The target was a Pseudomonas 3-carboxymuconate cyclase, or possibly one domain of it. Its site consisted largely of β-strands, and a 64-residue minibinder paired its backbone with strands near both ends of the target chain, laying side chains on the hydrophobic surface beside them.

Target sequence: MVLEMTAQVAVFDYHDGVFKQTQLVDMKNKGVQEKNGGGALHTSPDGKFLYVTNRGDANQVVVFRIDQASGKLEEIQRRSLEGKEPREFAFDPTGKYMLFANQKSNQIVTVRRDPQSGKIGETVQKFDADSPSYLRFLTDK

Starting binder: MRIRIPVKLPDDPEPRTLEITLGPPPPPRIVEVGDLEFMVSPNGSVQVLEEPDGRRRYLILLAN

In silico complex, binder last:
Amino acid sequence: MVLEMTAQVAVFDYHDGVFKQTQLVDMKNKGVQEKNGGGALHTSPDGKFLYVTNRGDANQVVVFRIDQASGKLEEIQRRSLEGKEPREFAFDPTGKYMLFANQKSNQIVTVRRDPQSGKIGETVQKFDADSPSYLRFLTDK
Amino acid sequence: MRIRIPVKLPDDPEPRTLEITLGPPPPPRIVEVGDLEFMVSPNGSVQVLEEPDGRRRYLILLAN
């Protein structure tokens, strides 16, 4: 059996023991024949934005605003991560940067992040790391 | 294999240490959401948001 990776995010509402799927979003680029694969999903530190990487051929991050009343996702940005197989990412401790692990291009890519808009700005750093698959900032170590 | 490297971010005076895992990714895992089970990627694939009014929201990156 061959498992195919998808690039979908599901949103569920939970209240009084009842789960209800309220949204299903697809990160595929429209009109493009390409392979997709979800890499990682994290909310911003303030819970207002969602970031999801799409591996495969897209190699992008998709940014959503999370409606604070309904929990619905609104896509506000997508951009290239300038490498291959973005399997994981982390926010820096200030929340003003994001670091992406491009596993198949052996690099970490650092971009600016605007905490108010949630949008990703320019790439400010790139450095080599062999086949990175996870990263995190250490605290008090 | 894990390595630890110093990272200097342009507008951040604090020294930072980044821990990077090199090599094969961790295996997929099962995440339970209520009485549902999902097979998700091993990296940050589920987030749970609790609202002040007691509602919970689950954000799940599907691996299907």
């Amino acid at each position: 059996m061959v498992l195919e990776m998808t690039a979908q995010v599901a949103v569920f509402d939970y209240h009084d023991g009842v789960f209800k799927q309220t949204q299903l979003v697809d990160m595929k680029n429209k009109g493009v024949q390409e392979k997709n694969g979800g890499g990682a999903l994290h909310t911003s530190p303030d819970g207002k934005f969602l970031y999801v990487t799409n591996r495969g051929d897209a190699n992008q991050v998709v940014v959503f605003r999370i409606d604070q009343a309904s929990g619905k996702l609104e896509e506000i940005q997508r951009r290239s991560l300038e490498g291959k197989e973005p399997r994981e990412f982390a926010f820096d401790p200030t929340g003003k940067y994001m670091l992406f692990a491009n596993q198949k291009s052996n690099q970490i890519v650092t971009v600016r992040r605007d905490p108010q808009s949630g949008k990703i700005g320019e790439t400010v750093q790139k450095f080599d790391a062999d086949s990175p698959s996870y990263l995190r900032f250490l605290t008090d170590k | 294999m894990r390595i630890r490297i110093p990272v200097k971010l342009p507008d951040d005076p604090e020294p930072r240490t980044l821990e990077i895992t090199l090599g094969p990714p961790p295996p997929p895992r099962i995440v339970e959401v209520g009485d549902l089970e999902f097979m998700v990627s091993p990296n940050g694939s589920v987030q749970v948001l609790e609202e002040p009014d007691g509602r919970r929201r689950y954000l799940i990156l599907l691996a299907n």

All structures and outcomes here were computed, not measured. Each variant was made from and compared with the reference, meaning the best design so far, initially the starting binder.

## Variant 1: G44A

With G44A, predicted engagement with the target remained steady. This binder loop position kept its backbone hydrogen bond to target L41, and the new methyl group touched target H42. There was apparently room for alanine but little to gain, so the reference stood.

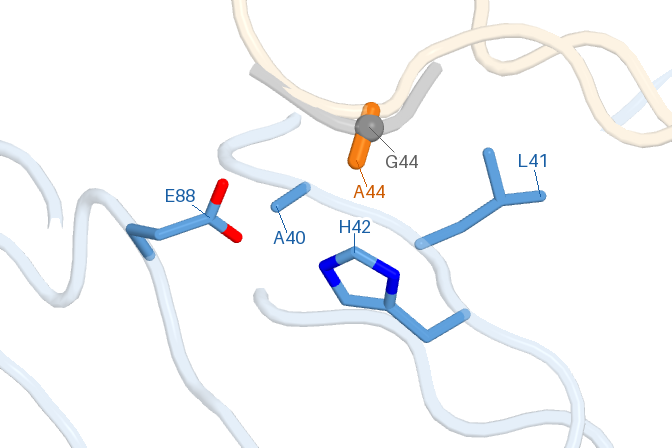
G44A near target L41 and H42, with the old residue gray, the new one orange and target residues blue. Each close-up shows one of several predicted models, with close polar atoms joined by dashes; the text follows the consensus of the predictions, so the two can differ.

## Variant 2: P25L and N43A

The P25L/N43A variant's computed affinity seemed about the same as the reference's. Leucine lay against target R87 and S133, as proline had. In another binder loop, alanine gave up asparagine's contact with target E88 and hydrogen bond to the S133 backbone, touching Y134 instead. Neither substitution was kept.

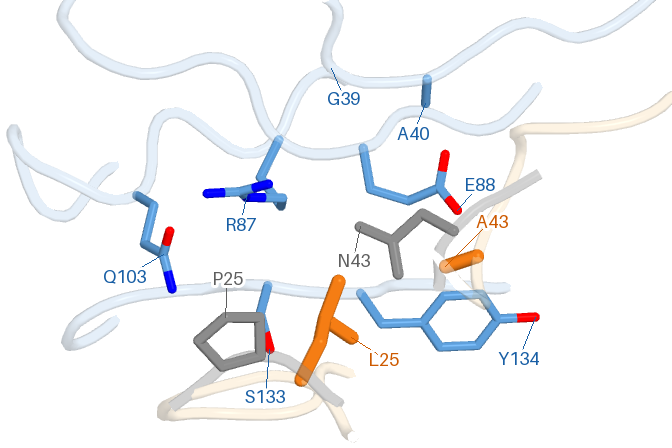
N43A and P25L beside target R87, E88, S133 and Y134.

## Variant 3: F38N and L61V

For F38N with L61V, predicted affinity was lower, and both were dropped. Binder F38 had rested on target F12, and binder L61 on target G38 through L41 and V52. The variant could not be placed reliably on the target. Lost hydrophobic packing was a plausible cause, but neither substitution was tested alone.

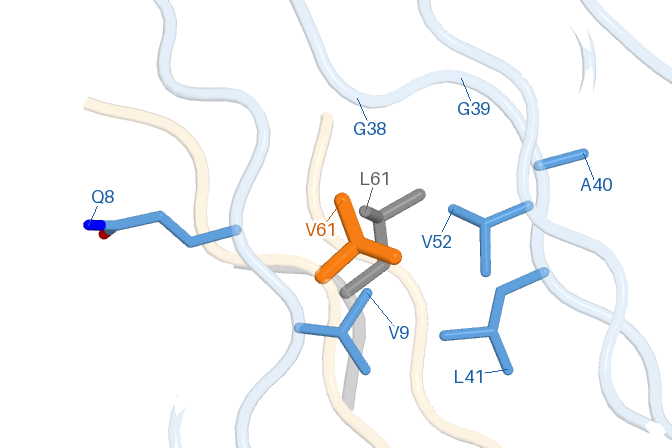
L61V with target G38, G39, A40, L41 and V52.

## Variant 4: I20M

In the model, I20M made the binder no more or less sticky, and isoleucine stayed. Methionine, on the binder's second strand, still met target I108 and A129 but left P132, which binder L22 picked up. The patch seemed to accept either hydrophobic shape.

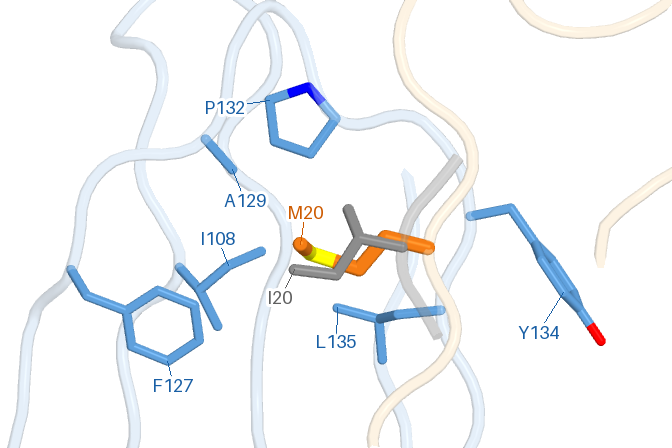
I20M among target I108, A129 and P132.

## Variant 5: T21S and G44A

T21S with G44A looked neither better nor worse in predicted binding and was not adopted. Serine preserved threonine's backbone hydrogen bonds to target S133 and Y134 and its packing against Y134, suggesting that threonine's methyl group mattered little. Binder A44 again reached target H42.

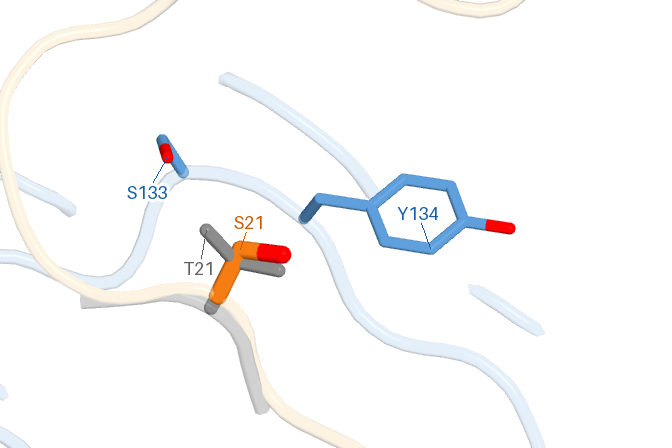
T21S alongside target S133 and Y134.

## Variant 6: D12E and R56K

Engagement was expected to hold steady with D12E and R56K, and neither was retained. Both conserved charge. Binder loop residue 12 remained an acid near target D92, while lysine on the sixth strand reproduced arginine's backbone pairing and packing with target Y14.

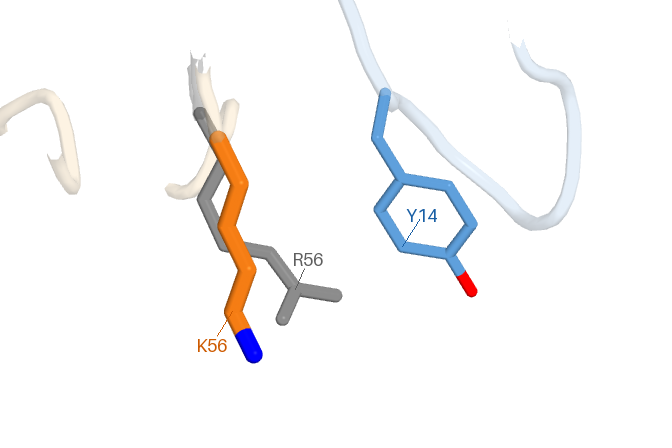
R56K next to target Y14.

## Variant 7: R16F and Y58M

The modelled affinity of R16F with Y58M appeared to match that of the reference, which stayed. Phenylalanine kept arginine's contacts with target P93 and F137 and added T94. Methionine kept tyrosine's backbone bond to target F12 and contact with F19, but lost Y14. Binder V33 now touched that residue, perhaps compensating.

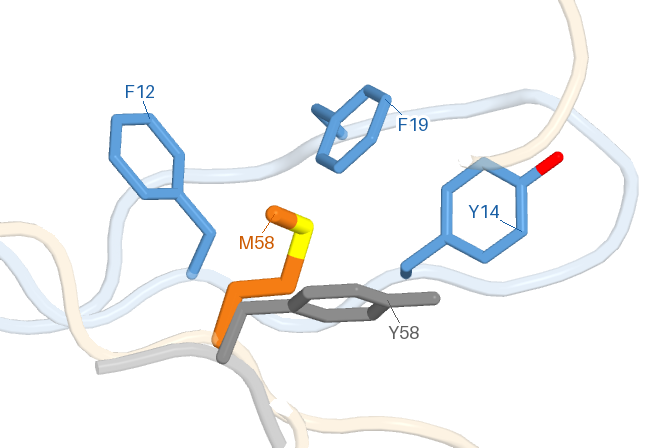
Y58M with target F12, Y14 and F19.

## Variant 8: L18V

For L18V, predicted affinity was similar, so leucine remained. The shorter valine on the second strand held on to target L99 and F137 but no longer reached F127, L135 or R136. Those extra contacts apparently contributed little.

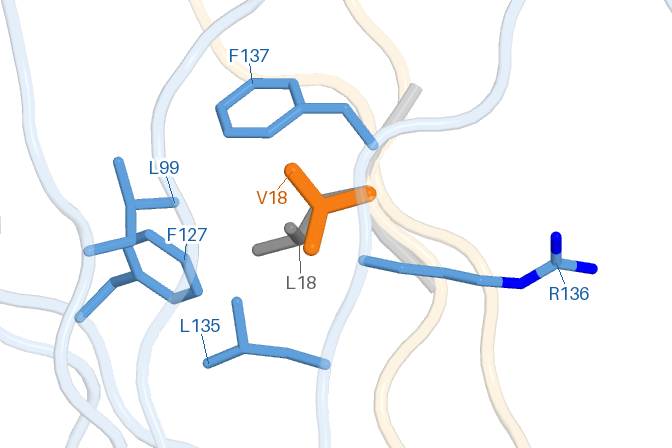
L18V among target L99, F127, L135, R136 and F137.

## Variant 9: R4V and L59F

R4V and L59F made the binder stickier in the prediction, and this variant became the reference. Valine on the first strand touched target L138, as arginine had. On the sixth strand, leucine had reached only target V11 and L50, whereas phenylalanine also met L41, T43, I66 and L73. The larger ring probably filled a mostly hydrophobic pocket more completely, although its effect could not be separated from that of R4V.

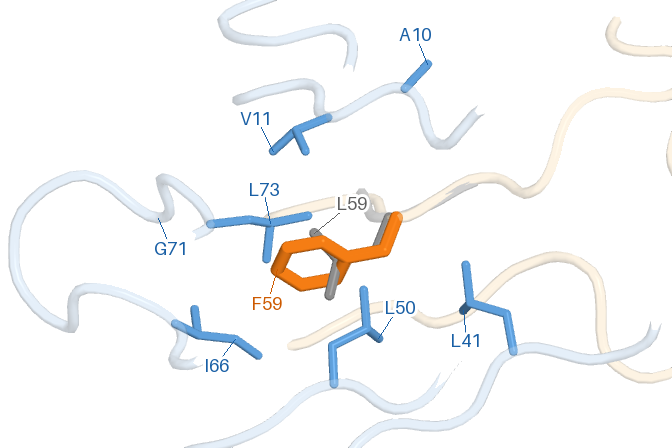
L59F among target V11, L41, L50, I66 and L73.

## Variant 10: G34E

The G34E variant looked like a better binder in the model and became the new reference. The loop glycine had only grazed target F19, while glutamate lay against both Y14 and F19. It formed no salt bridge, so the benefit may have come from its methylene groups covering the aromatic rings. Binder F38 also gained contact with target F19.

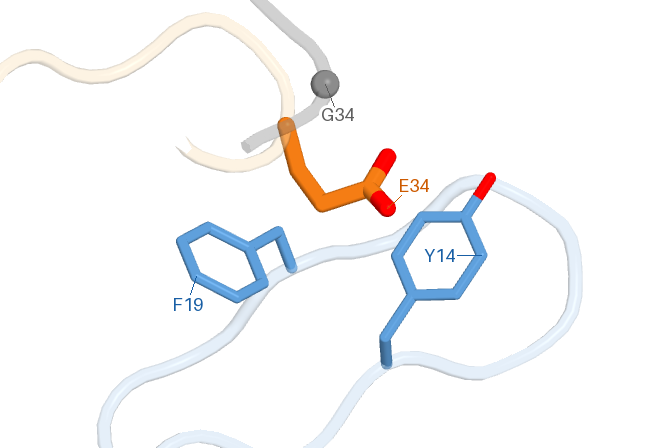
G34E beside target Y14 and F19.

## Variant 11: L9Y and G23H

Predicted engagement faded with L9Y and G23H, and both were discarded. Tyrosine on the first strand kept target Y97 and F137, left D92 and reached L99 and T110. Histidine preserved glycine's backbone bonds to target S131 and S133. Meanwhile, binder K8 lost its hydrogen bond to target Q125, and binder P10 its contact with target V124. The bulky tyrosine may have displaced its neighbours, though histidine could also have contributed.

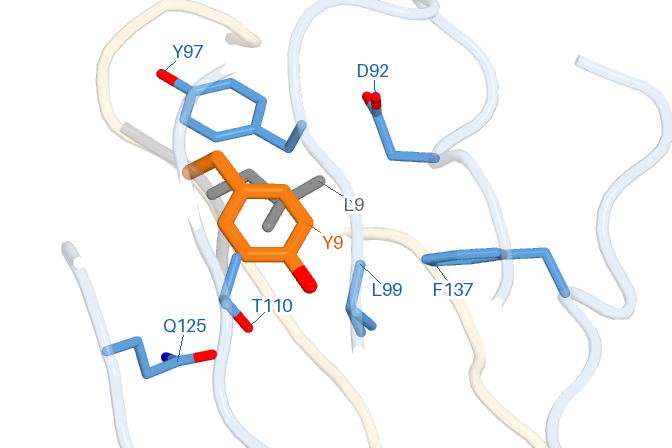
L9Y with target D92, Y97, L99, T110 and F137.

## Variant 12: P10N and I60H

The computed affinity of P10N with I60H was far lower than the reference's, and neither was kept. Binder P10 had sat in a loop against target Y97 and V124, while binder I60 had paired with the backbone of target A10 and packed against F12. No dependable bound structure emerged. Losing proline's rigidity, putting a polar ring on a hydrophobic surface, or both might have been responsible.

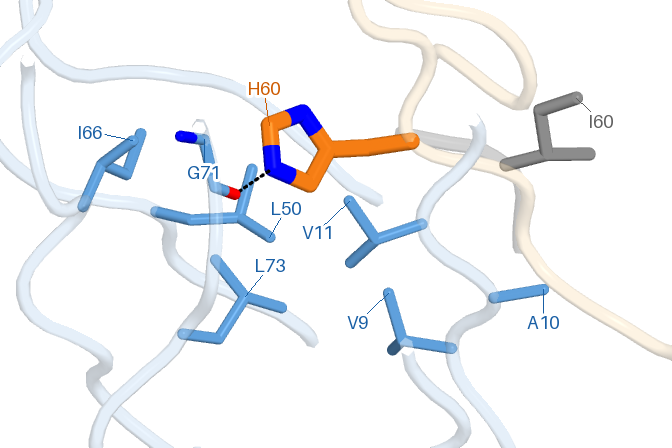
I60H with target V9, A10 and V11.

## Variant 13: I20N and L61P

For I20N with L61P, expected affinity was lower, leaving the reference unchanged. Asparagine left target I108 and A129, kept P132, touched L135 and hydrogen-bonded to the S133 backbone. Proline retained only target L41 from leucine's patch. Both reduced hydrophobic bulk, and proline generally suits strands poorly, so either could have caused the decline.

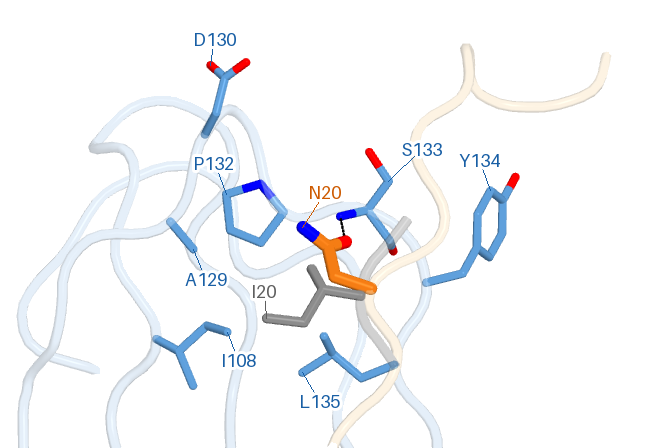
I20N near target I108, A129, P132, S133 and L135.

## Variant 14: I5L and L49F

I5L and L49F left the modelled binder less sticky and were dropped. Leucine at position 5 touched target F127, as isoleucine had. Binder L49, on the fifth strand, had rested on target T43 and G47, but phenylalanine found no consistent partner. A poor fit for the ring seemed the likelier cause, though it was not tested alone.

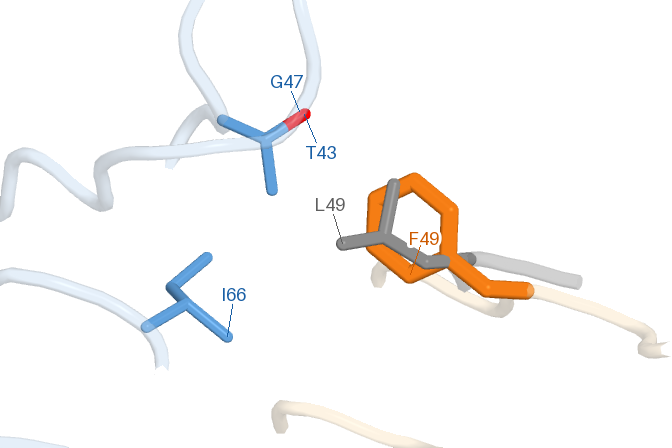
L49F with target T43, G47 and I66.

## Variant 15: T17G

T17G looked like neither a better nor a worse binder in the prediction and was not carried forward. Glycine lost threonine's packing against target L138 but kept the backbone hydrogen bond to it, suggesting that this strand position worked mainly through its backbone.

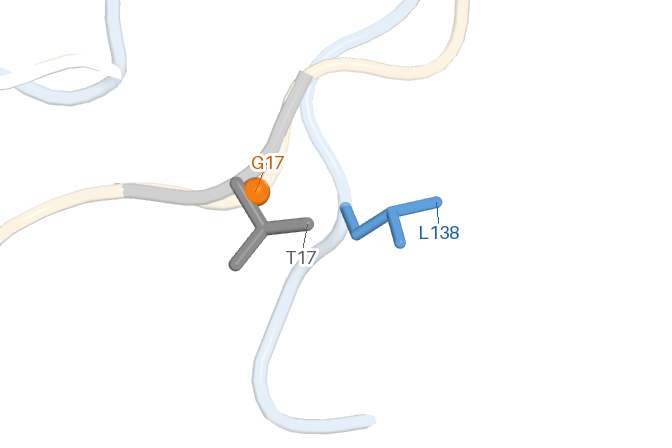
T17G next to target L138.

## Variant 16: L22E and L36E

Predicted engagement intensified with L22E and L36E, and both entered the reference. Binder L22 had touched target A129 and D130. Glutamate there lost A129 and hydrogen-bonded to the D130 backbone, despite the nearby like charge. Binder residue 36 touched target F19 before and after. The new hydrogen bond may have helped, but the contacts did not clearly explain the gain or assign it to either substitution.

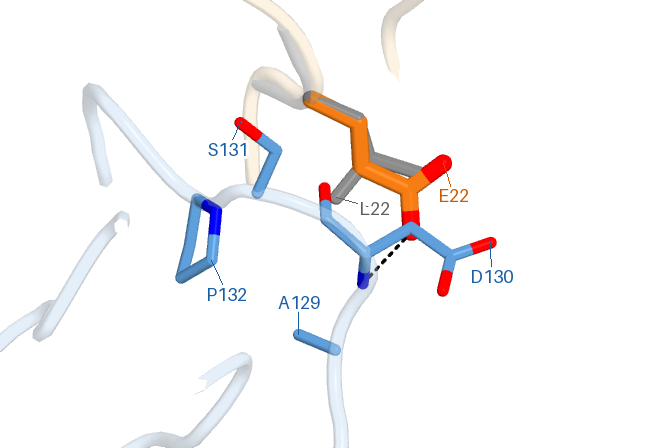
L22E beside target A129, D130, S131 and P132.

## Variant 17: E19S and D53T

With E19S and D53T, computed affinity seemed unchanged, and neither was adopted. Serine lost glutamate's salt bridge and packing with target R136 but kept the backbone pairing and the contact with target L138, so the salt bridge appeared dispensable. Binder D53 had only brushed target H15, and threonine made no lasting contact.

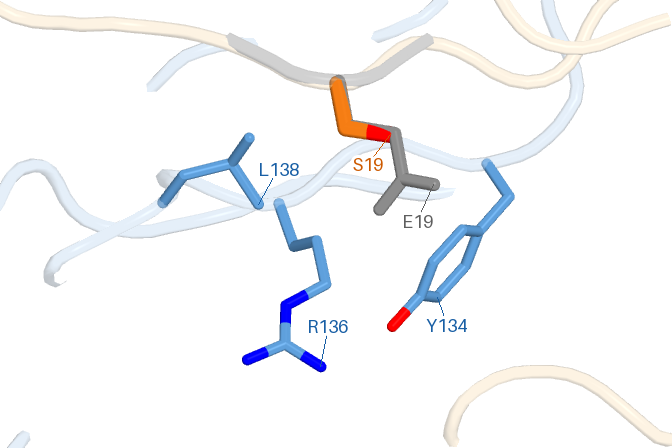
E19S with target Y134, R136 and L138.

## What the predictions favored

The best design overall was variant 16, carrying R4V, L22E, G34E, L36E and L59F. It was predicted to bind far better than the starting binder, with a confidently modelled interface.

Final binder: MRIVIPVKLPDDPEPRTLEITEGPPPPPRIVEVEDEEFMVSPNGSVQVLEEPDGRRRYFILLAN

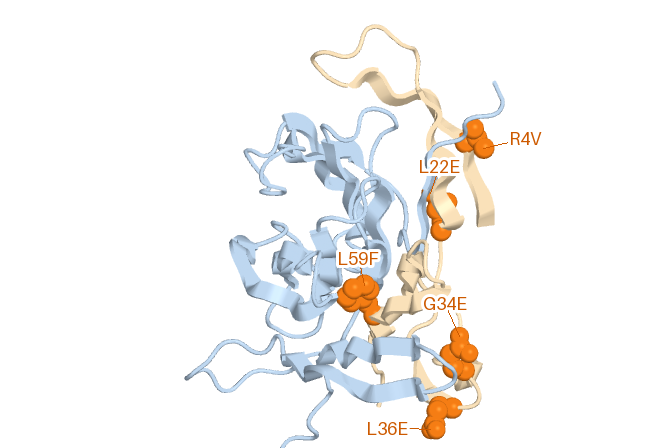
The final complex, with the target pale blue, the binder pale orange and side chains that differ from the start as orange spheres.

The predictions favored a binder whose second and sixth strands paired with the target's backbone, supported by hydrophobic side chains. The preferred design had an aromatic ring at binder position 59, aliphatic residues at 60 and 61, and phenylalanine at 38. Hydrophobic positions 18 and 20 tolerated a change of shape, while 17, 19 and 21 accepted smaller residues with their backbone pairing intact. The only gain traced to a single substitution came from glutamate at binder position 34, against target Y14 and F19. F59 was favored together with V4, and E22 together with E36.

The predictions argued against polar replacements at binder positions 10, 20, 38 and 60, valine or proline at 61, and larger aromatic rings at 9 and 49. Each of those warnings came from a double substitution, so they remained tentative for any one position.